# Tuning a minibinder against RsbRD

The starting design is an 80-residue minibinder that rests its first and fourth helices against a mostly helical surface of its target, a bacterial RsbT co-antagonist protein RsbRD N-terminal domain-containing protein. All structures and outcomes here come from computation, not from experiments.

Target: MDTTTASRLADQLSQMHKPLCKHVSARLLQAYPELTQALRIEENYSPADRLAQVAVERLNELVRTVLLFELPSIADNELSWAAGVLPRSGVTYQHQSTMVRWFFEEARRLNLTPAELELTYELERHFLDAVDQAYHKSHLN

Starting binder: SEKETKKKLKSDIRDLLKEYYDEGMKKSPKIVIKEIEKLYEKNGLDFPYELLEELDDDDDKDPNDKFLVFLTKIVELLMQ

Predicted starting complex, target first:
């Protein structure tokens, strides 16, 4: 992972996080209406659109941390933890894998250099594999 | 230079984090943060205690989310 490319991509994700995360979360709720109920857990009375936006913002922060430390293995463990918790609320593998795909789809709409663009594909591939491994590991217990 | 010192500290923290995540996050975040503090001291840089105080005051986040926010903020400071 090239340090300059990773740093520049992380900066763009920070600068554009609000419109990017708002767009992805709105798209998720439109495609998966069941998320409005699944995201409303006992002690969280926030509107579903705010909860969905917070979830995508957490993904944005995780991607930025991976980029800034150049350490993709951070994602493996963070997504493994999420797969152990979220299915109890009705948040499925499909929901999470779609969130990752649409997050990187929106990220690629930023004004990226070819190197930054290629890095988004490498990261997306890693994150999708991490989600897949996390869900399979969680369900094989 | 300070910039070179910050790059070395970032590299040392990255190596520490690689071990932590490769081991499956067996240590608590508090232990890892103390190890990061020692790396700051070793490199002659001031550890950002104010950042920890701000994060400890946020009761809405679980400890793992707070740790991730902390990591992001320190690496941004080290890259300035």
């Amino acid at each position: 992972m090239d340090t300059t490319t990773a740093s520049r991509l992380a900066d763009q994700l920070s600068q554009m996080h609000k419109p990017l995360c708002k767009h992805v979360s709105a798209r998720l709720l439109q495609a998966y209406p069941e998320l409005t109920q699944a995201l409303r857990i006992e002690e969280n009375y926030s509107p579903a659109d705010r909860l969905a936006q917070v979830a995508v913002e957490r993904l944005n922060e995780l991607v930025r941390t991976v980029l800034l430390f150049e350490l993709p293995s951070i994602a493996d463990n963070e997504l493994s933890w999420a797969a152990g918790v979220l299915p109890r609320s009705g948040v499925t593998y499909q929901h999470q894998s779609t969130m990752v795909r649409w997050f990187f789809e929106e990220a690629r709409r930023l004004n990226l250099t070819p190197a930054e663009l290629e890095l988004t594909y490498e990261l997306e591939r890693h994150f999708l594999d991490a989600v897949d491994q996390a869900y399979h590991k969680s369900h094989l217990n | 230079s300070e910039k070179e010192t910050k790059k070395k500290l970032k590299s040392d923290i990255r190596d520490l984090l690689k071990e932590y995540y490769d081991e499956g996050m067996k240590k608590s975040p508090k232990i890892v943060i103390k190890e990061i503090e020692k790396l700051y001291e070793k490199n002659g840089l001031d550890f950002p205690y104010e950042l920890l105080e701000e994060l400890d005051d946020d009761d809405d986040k679980d400890p793992n989310d707070k740790f991730l926010v902390f990591l992001t903020k320190i690496v941004e400071l080290l890259m300035q």

The binder's Ile13, Arg14, Leu17 and Val75 gather around target Phe69. Its first helix continues to target Ile74 and Asn77, while its fourth meets target Arg58, Thr65 and Glu78. Each candidate is compared with its parent, the best design so far.

Candidate 1. What happens on changing methionine 25 to glutamate and valine 75 to serine? Met25 touches target Asn77, and Val75 lies against target Leu68 and Phe69. Result: predicted affinity decreases, and the parent stays. Both new residues keep those neighbors, but Glu25 sits near target Glu78, so repulsion between the acids may contribute.

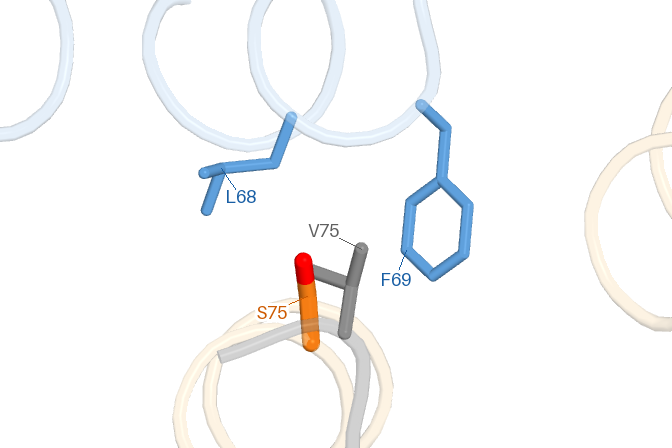
Valine 75 to serine beside target Leu68 and Phe69, with the old side chain gray, the new one orange and target residues blue. Dashes in these pictures mark polar contacts in a single prediction; only those that persist from model to model count as bonds in the text.

Candidate 2. How about leucine 68 to isoleucine and leucine 71 to phenylalanine? Both binder leucines touch target Thr65, and the first also meets target Leu62. Result: predicted affinity decreases sharply. Ile68 trades target Leu62 for Glu78, Phe71 turns to target Phe69, and binder Asp62 approaches the like charge of target Glu78. Side-chain shape probably matters here, beyond simple hydrophobicity.

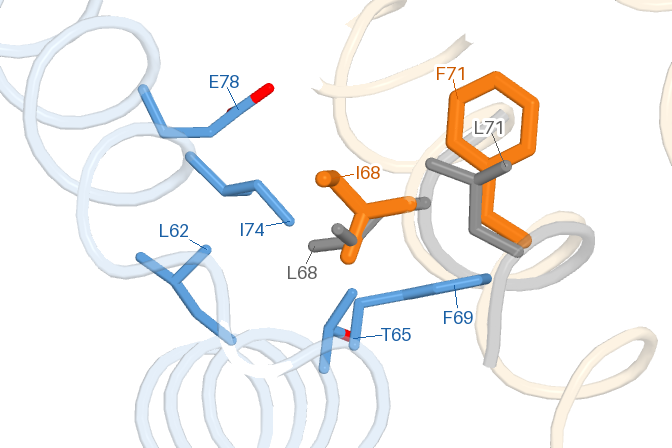
Leucine 68 to isoleucine and leucine 71 to phenylalanine, near target Leu62, Thr65, Phe69 and Glu78.

Candidate 3. What follows from arginine 14 to tryptophan and asparagine 64 to histidine? Arg14 hydrogen-bonds to the backbone of target Phe69 and Glu70, and Asn64 bonds to target Glu78. Result: the pair is expected to hurt. His64 keeps its bond and adds one to target Trp81, but Trp14 loses the Glu70 backbone bond, which may outweigh that gain.

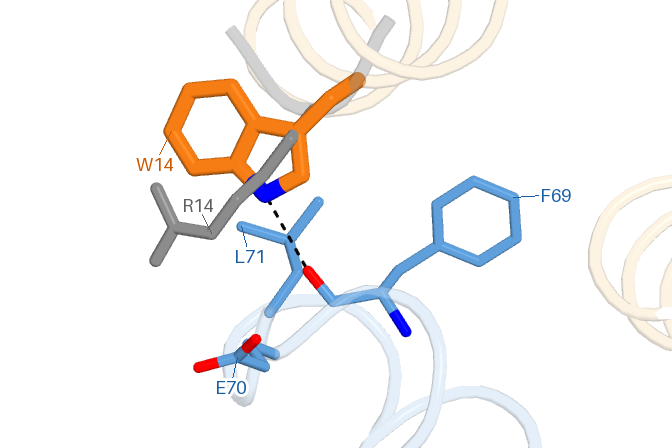
Arginine 14 to tryptophan beside target Phe69, Glu70 and Leu71.

Candidate 4. What of aspartate 65 to histidine and valine 75 to glycine? Asp65 forms a salt bridge with target Arg58, and Val75 contacts target Leu68 and Phe69. Result: predicted affinity increases, and this becomes the parent. His65 stays against Arg58 and hydrogen-bonds to target Glu61. Gly75 makes little contact, but binder Lys10 and Ile74 now reach Phe69. Either the new bond or the repacking could be responsible.

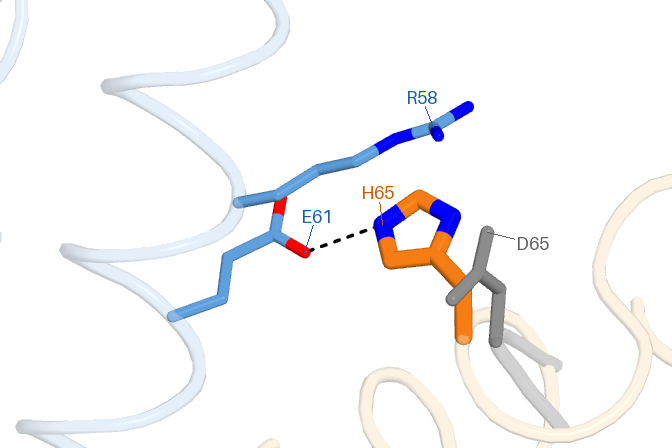
Aspartate 65 to histidine with target Arg58 and Glu61.

Candidate 5. Do arginine 14 to lysine and valine 69 to histidine make a difference? Arg14 holds the backbone of target Phe69 and Glu70, while Val69 only grazes target Glu61. Result: predicted affinity is about unchanged, so the parent stays. Lys14 loses the Phe69 bond and His69 gains one to Glu61, perhaps an even trade.

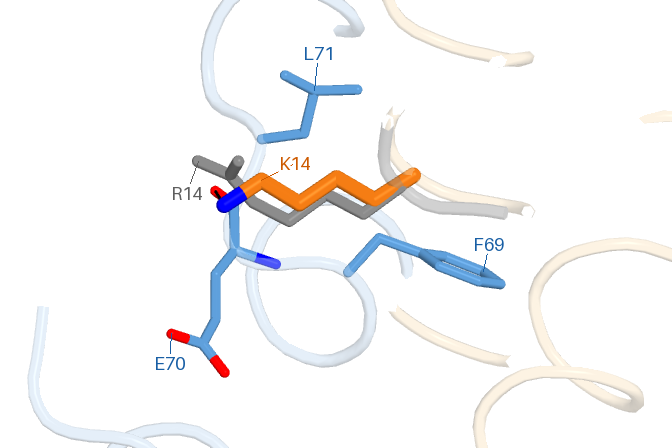
Arginine 14 to lysine near target Phe69, Glu70 and Leu71.

Candidate 6. How do lysine 18 to valine and leucine 71 to tyrosine fare? Lys18 rests on target Leu71, while the binder's own Leu71 now just brushes target Thr65 and Phe69. Result: they are expected to hurt. Local contacts hardly change and offer no explanation, though polar contacts shift elsewhere, with binder His65 losing its bond to target Glu61.

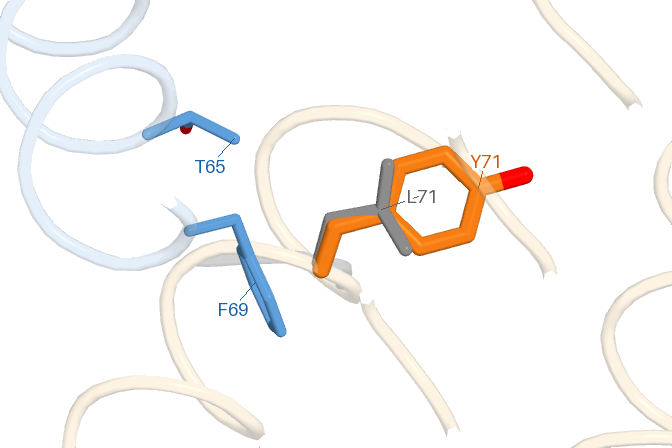
Leucine 71 to tyrosine beside target Thr65 and Phe69.

Candidate 7. What about lysine 10 to tyrosine and isoleucine 13 to valine? Both old residues touch target Phe69, and Lys10 also bonds to the backbone of target Leu68 and forms a salt bridge with target Glu70. Result: predicted affinity holds level, and neither substitution is kept. The salt bridge goes, but the backbone bond and both Phe69 contacts survive, suggesting that these matter more.

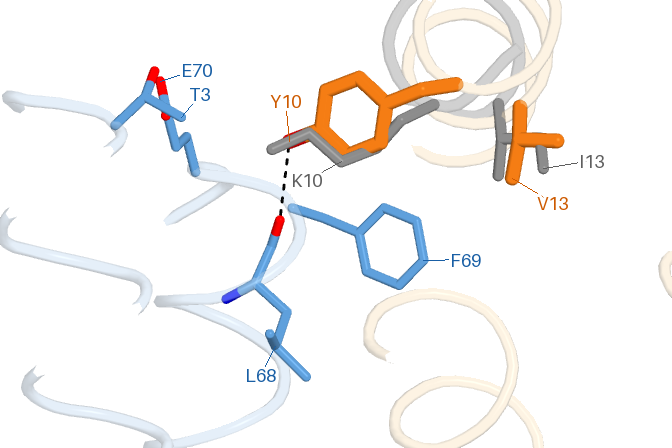
Lysine 10 to tyrosine and isoleucine 13 to valine, with target Leu68, Phe69 and Glu70.

Candidate 8. What comes of arginine 14 to valine and isoleucine 74 to arginine? Both binder residues lie against target Phe69, with Arg14 also bonding to the backbone of that loop. Result: the pair is expected to hurt badly. Val14 has no side-chain donor for those bonds, and Arg74 finds no lasting partner, so the grip on the loop probably weakens from two sides.

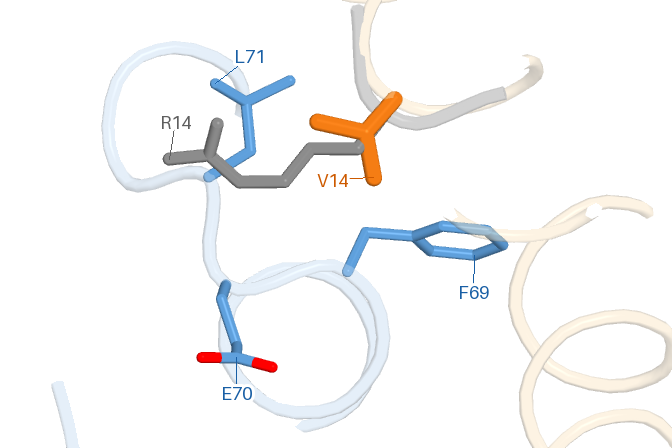
Arginine 14 to valine next to target Phe69, Glu70 and Leu71.

Candidate 9. Where do leucine 17 to alanine and lysine 18 to glutamate lead? Leu17 contacts target Phe69, and Lys18 contacts target Leu71. Result: predicted affinity decreases. Glu18 still meets Leu71, but Ala17 no longer reaches Phe69, making lost hydrophobic packing the likelier cause.

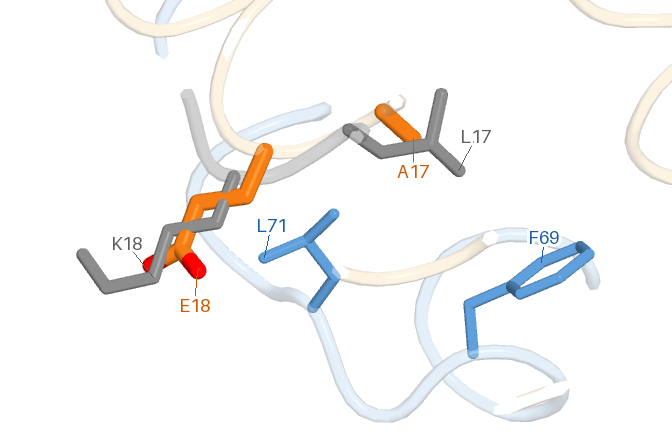
Leucine 17 to alanine and lysine 18 to glutamate, near target Phe69 and Leu71.

Candidate 10. How about aspartate 62 to isoleucine and asparagine 64 to histidine? From a binder loop, Asp62 pairs with target Arg58 and touches target Trp81. In this parent, Asn64 scarcely reaches target Glu78 and Trp81. Result: the pair is expected to help and is carried forward. Ile62 has no stable target contact, while His64 lies against both Glu78 and Trp81 and hydrogen-bonds to the acid. Its polar ring plausibly suits that mixed patch, although its effect is not isolated.

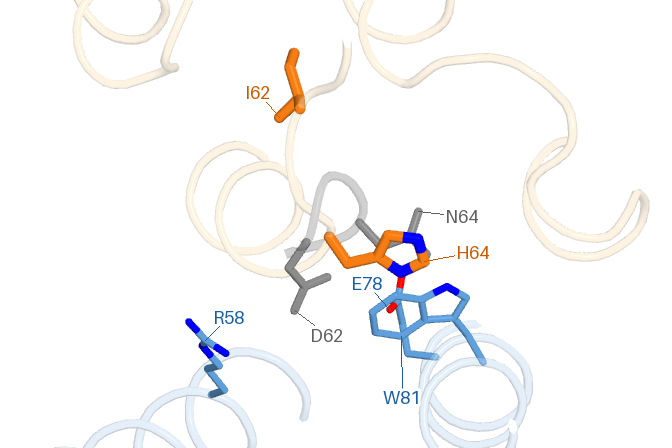
Aspartate 62 to isoleucine and asparagine 64 to histidine, with target Arg58, Glu78 and Trp81.

Candidate 11. What do lysine 10 to arginine and isoleucine 74 to phenylalanine do? Both binder residues currently press against target Phe69. Result: predicted affinity decreases steeply. Arg10 preserves lysine's backbone bond and salt bridge but leaves Phe69, and Phe74 only skims it. Several other fourth-helix contacts disappear, hinting that the bulkier side chains unseat the helix.

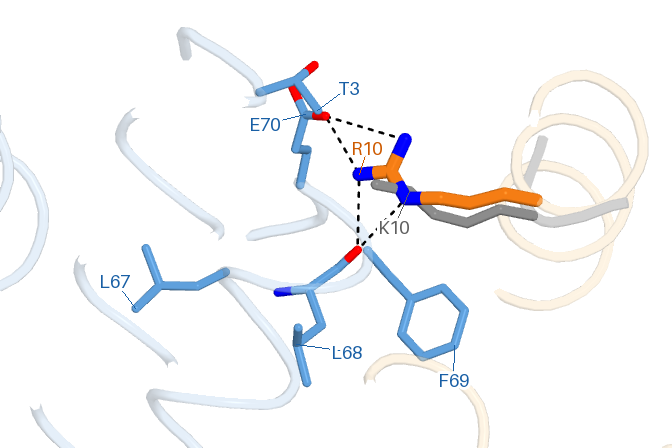
Lysine 10 to arginine beside target Leu68, Phe69 and Glu70.

Candidate 12. What is the effect of lysine 18 to tyrosine and tyrosine 21 to isoleucine? Lys18 touches target Leu71, while Tyr21 spans target Ile74, Asn77 and Glu78, with a backbone hydrogen bond to Asn77. Result: this candidate is expected to hurt. Tyr18 keeps its neighbor, but Ile21 reaches only target Ser73 and Ile74. Losing the ring's broad contact is the probable cost.

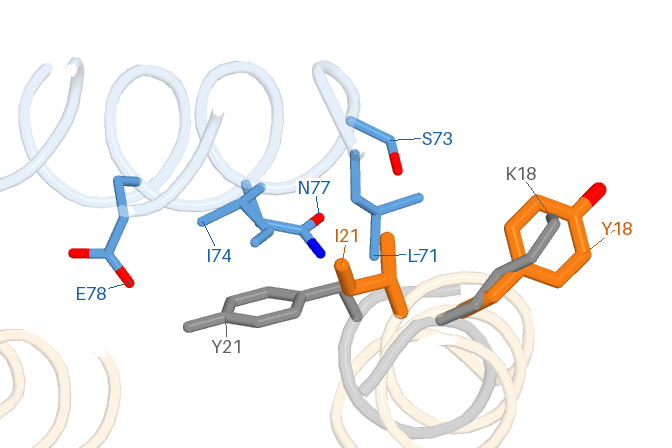
Lysine 18 to tyrosine and tyrosine 21 to isoleucine, near target Leu71, Ile74, Asn77 and Glu78.

Candidate 13. How do threonine 72 to serine and glutamate 76 to lysine fare? Thr72 bonds to target Glu61 and touches target Arg64 and Leu68. Glu76 forms a salt bridge with that arginine and meets the same leucine. Result: predicted affinity increases, giving a new parent. Ser72 keeps only the Glu61 bond, Lys76 makes glancing contacts, and binder Leu68 gains a backbone hydrogen bond to target Thr65. The helix may settle better, but the contacts do not clearly explain the gain.

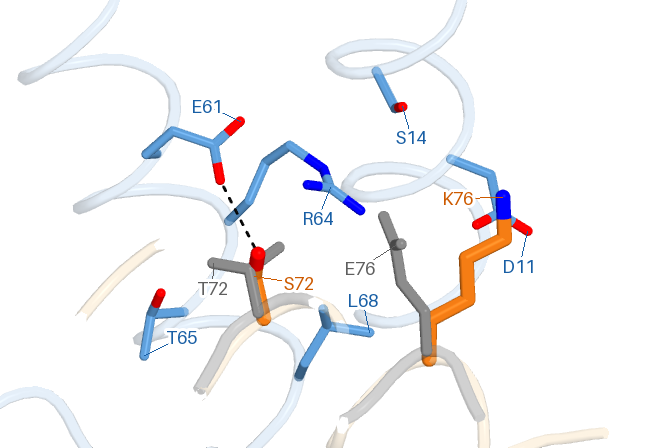
Threonine 72 to serine and glutamate 76 to lysine, with target Asp11, Glu61, Arg64 and Leu68.

Candidate 14. What of histidine 65 to leucine and methionine 79 to leucine? His65 rests on target Arg58, and Met79 now touches target Thr3. Result: predicted affinity decreases. Leu65 contacts target Arg58 and Glu61, and Leu79 shifts to target Ser7. A purely hydrophobic side chain may be a poor match for the two charged residues.

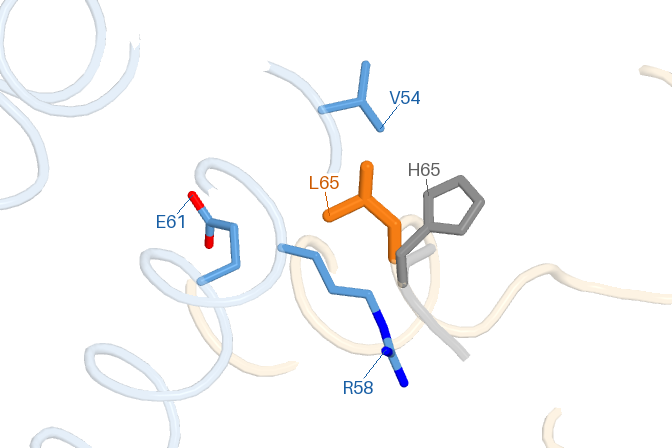
Histidine 65 to leucine near target Val54, Arg58 and Glu61.

Candidate 15. What happens with isoleucine 13 to lysine and serine 72 to threonine? Ile13 sits on target Phe69, and Ser72 bonds to target Glu61. Result: they are expected to hurt greatly. Thr72 bonds to target Thr65 instead, Lys13 has no persistent target contact, and binder Lys10 loses its hold on target Leu68, Phe69 and Glu70. Earlier parents carry Thr72, so the charge introduced at a hydrophobic contact is the stronger suspect.

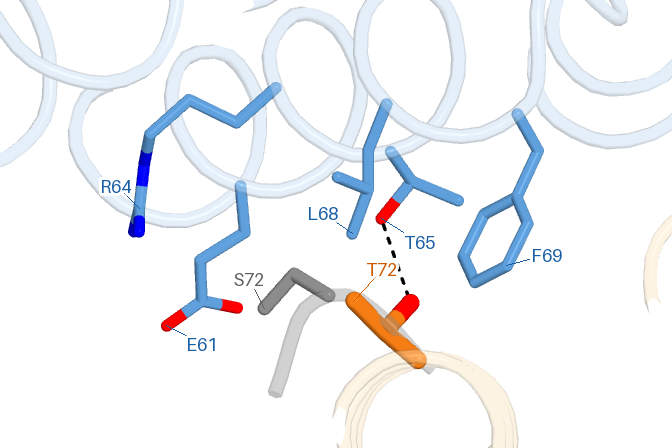
Serine 72 to threonine beside target Glu61, Thr65 and Phe69.

Candidate 16. What about lysine 10 to tyrosine with lysine 18 to glutamate? Lys10 engages target Leu68, Phe69 and Glu70, and Lys18 touches target Leu71. Result: predicted affinity is essentially the same, and the parent stays. Tyr10 keeps the backbone bond and trades the salt bridge for packing against target Leu68. Glu18 retains its contact and seems tolerated, which points to Ala17 as the problem in candidate 9.

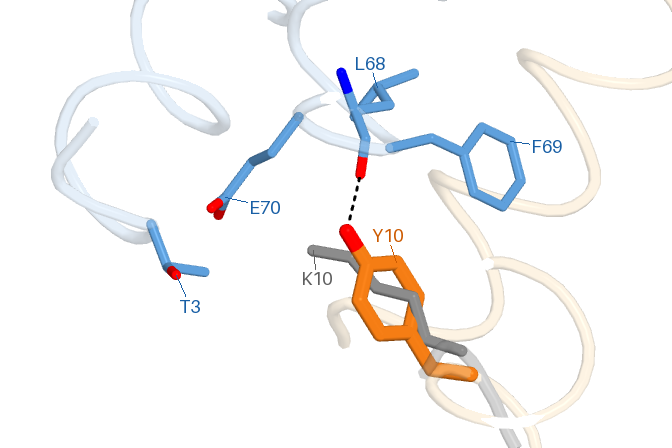
Lysine 10 to tyrosine with target Leu68, Phe69 and Glu70.

Candidate 17. How does lysine 10 to tyrosine combine with aspartate 58 to leucine? Lys10 has the same three partners, while Asp58, in a binder loop, has no regular contact with the target. Result: no clear change in predicted affinity, so neither is adopted. Leu58 stays unengaged, and Tyr10 again keeps the backbone bond and the contact with target Phe69, suggesting that the salt bridge is dispensable.

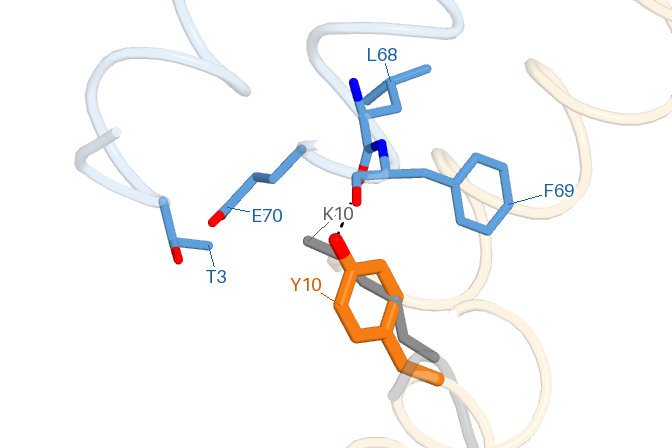
Lysine 10 to tyrosine near target Thr3, Leu68, Phe69 and Glu70.

The best design overall is candidate 13, with a confidently modelled interface and much higher predicted affinity than the start. It carries Ile62, His64, His65, Ser72, Gly75 and Lys76, and leaves the first helix unchanged.

Final binder: SEKETKKKLKSDIRDLLKEYYDEGMKKSPKIVIKEIEKLYEKNGLDFPYELLEELDDDDDKIPHHKFLVFLSKIGKLLMQ

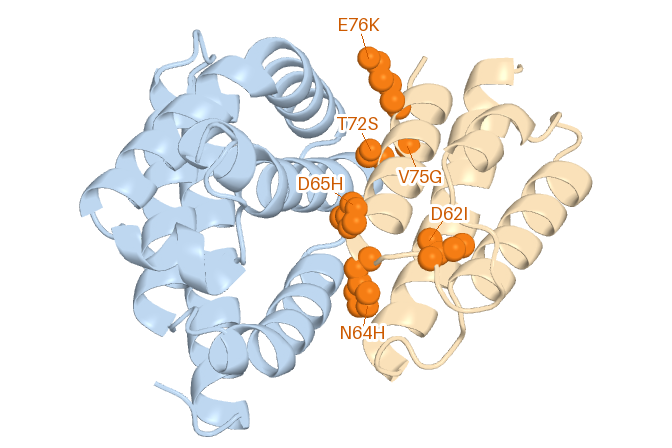
The final complex, with the target pale blue, the binder pale orange and side chains that differ from the start as orange spheres.

Against this target, the predictions favor surrounding its Phe69 with medium-sized aliphatic side chains at binder positions 13, 17 and 74. They also favor side chains that hydrogen-bond to the nearby target backbone: lysine or tyrosine at 10, and arginine or possibly lysine at 14. Binder Tyr21 covers the patch around target Asn77, and binder leucines 68 and 71 sit on target Thr65. Along the polar stretch, the favored design has histidines at 64 and 65 and serine at 72, facing target Glu78, Arg58 and Glu61 respectively.

Substitutions come in pairs throughout, so lessons about single positions remain inferences. With that caution, the predictions argue against charge at binder positions 13 or 74, aromatic bulk at 71 or 74, small hydrophobic replacements at 14, 17 or 21, and an acid close to target Glu78.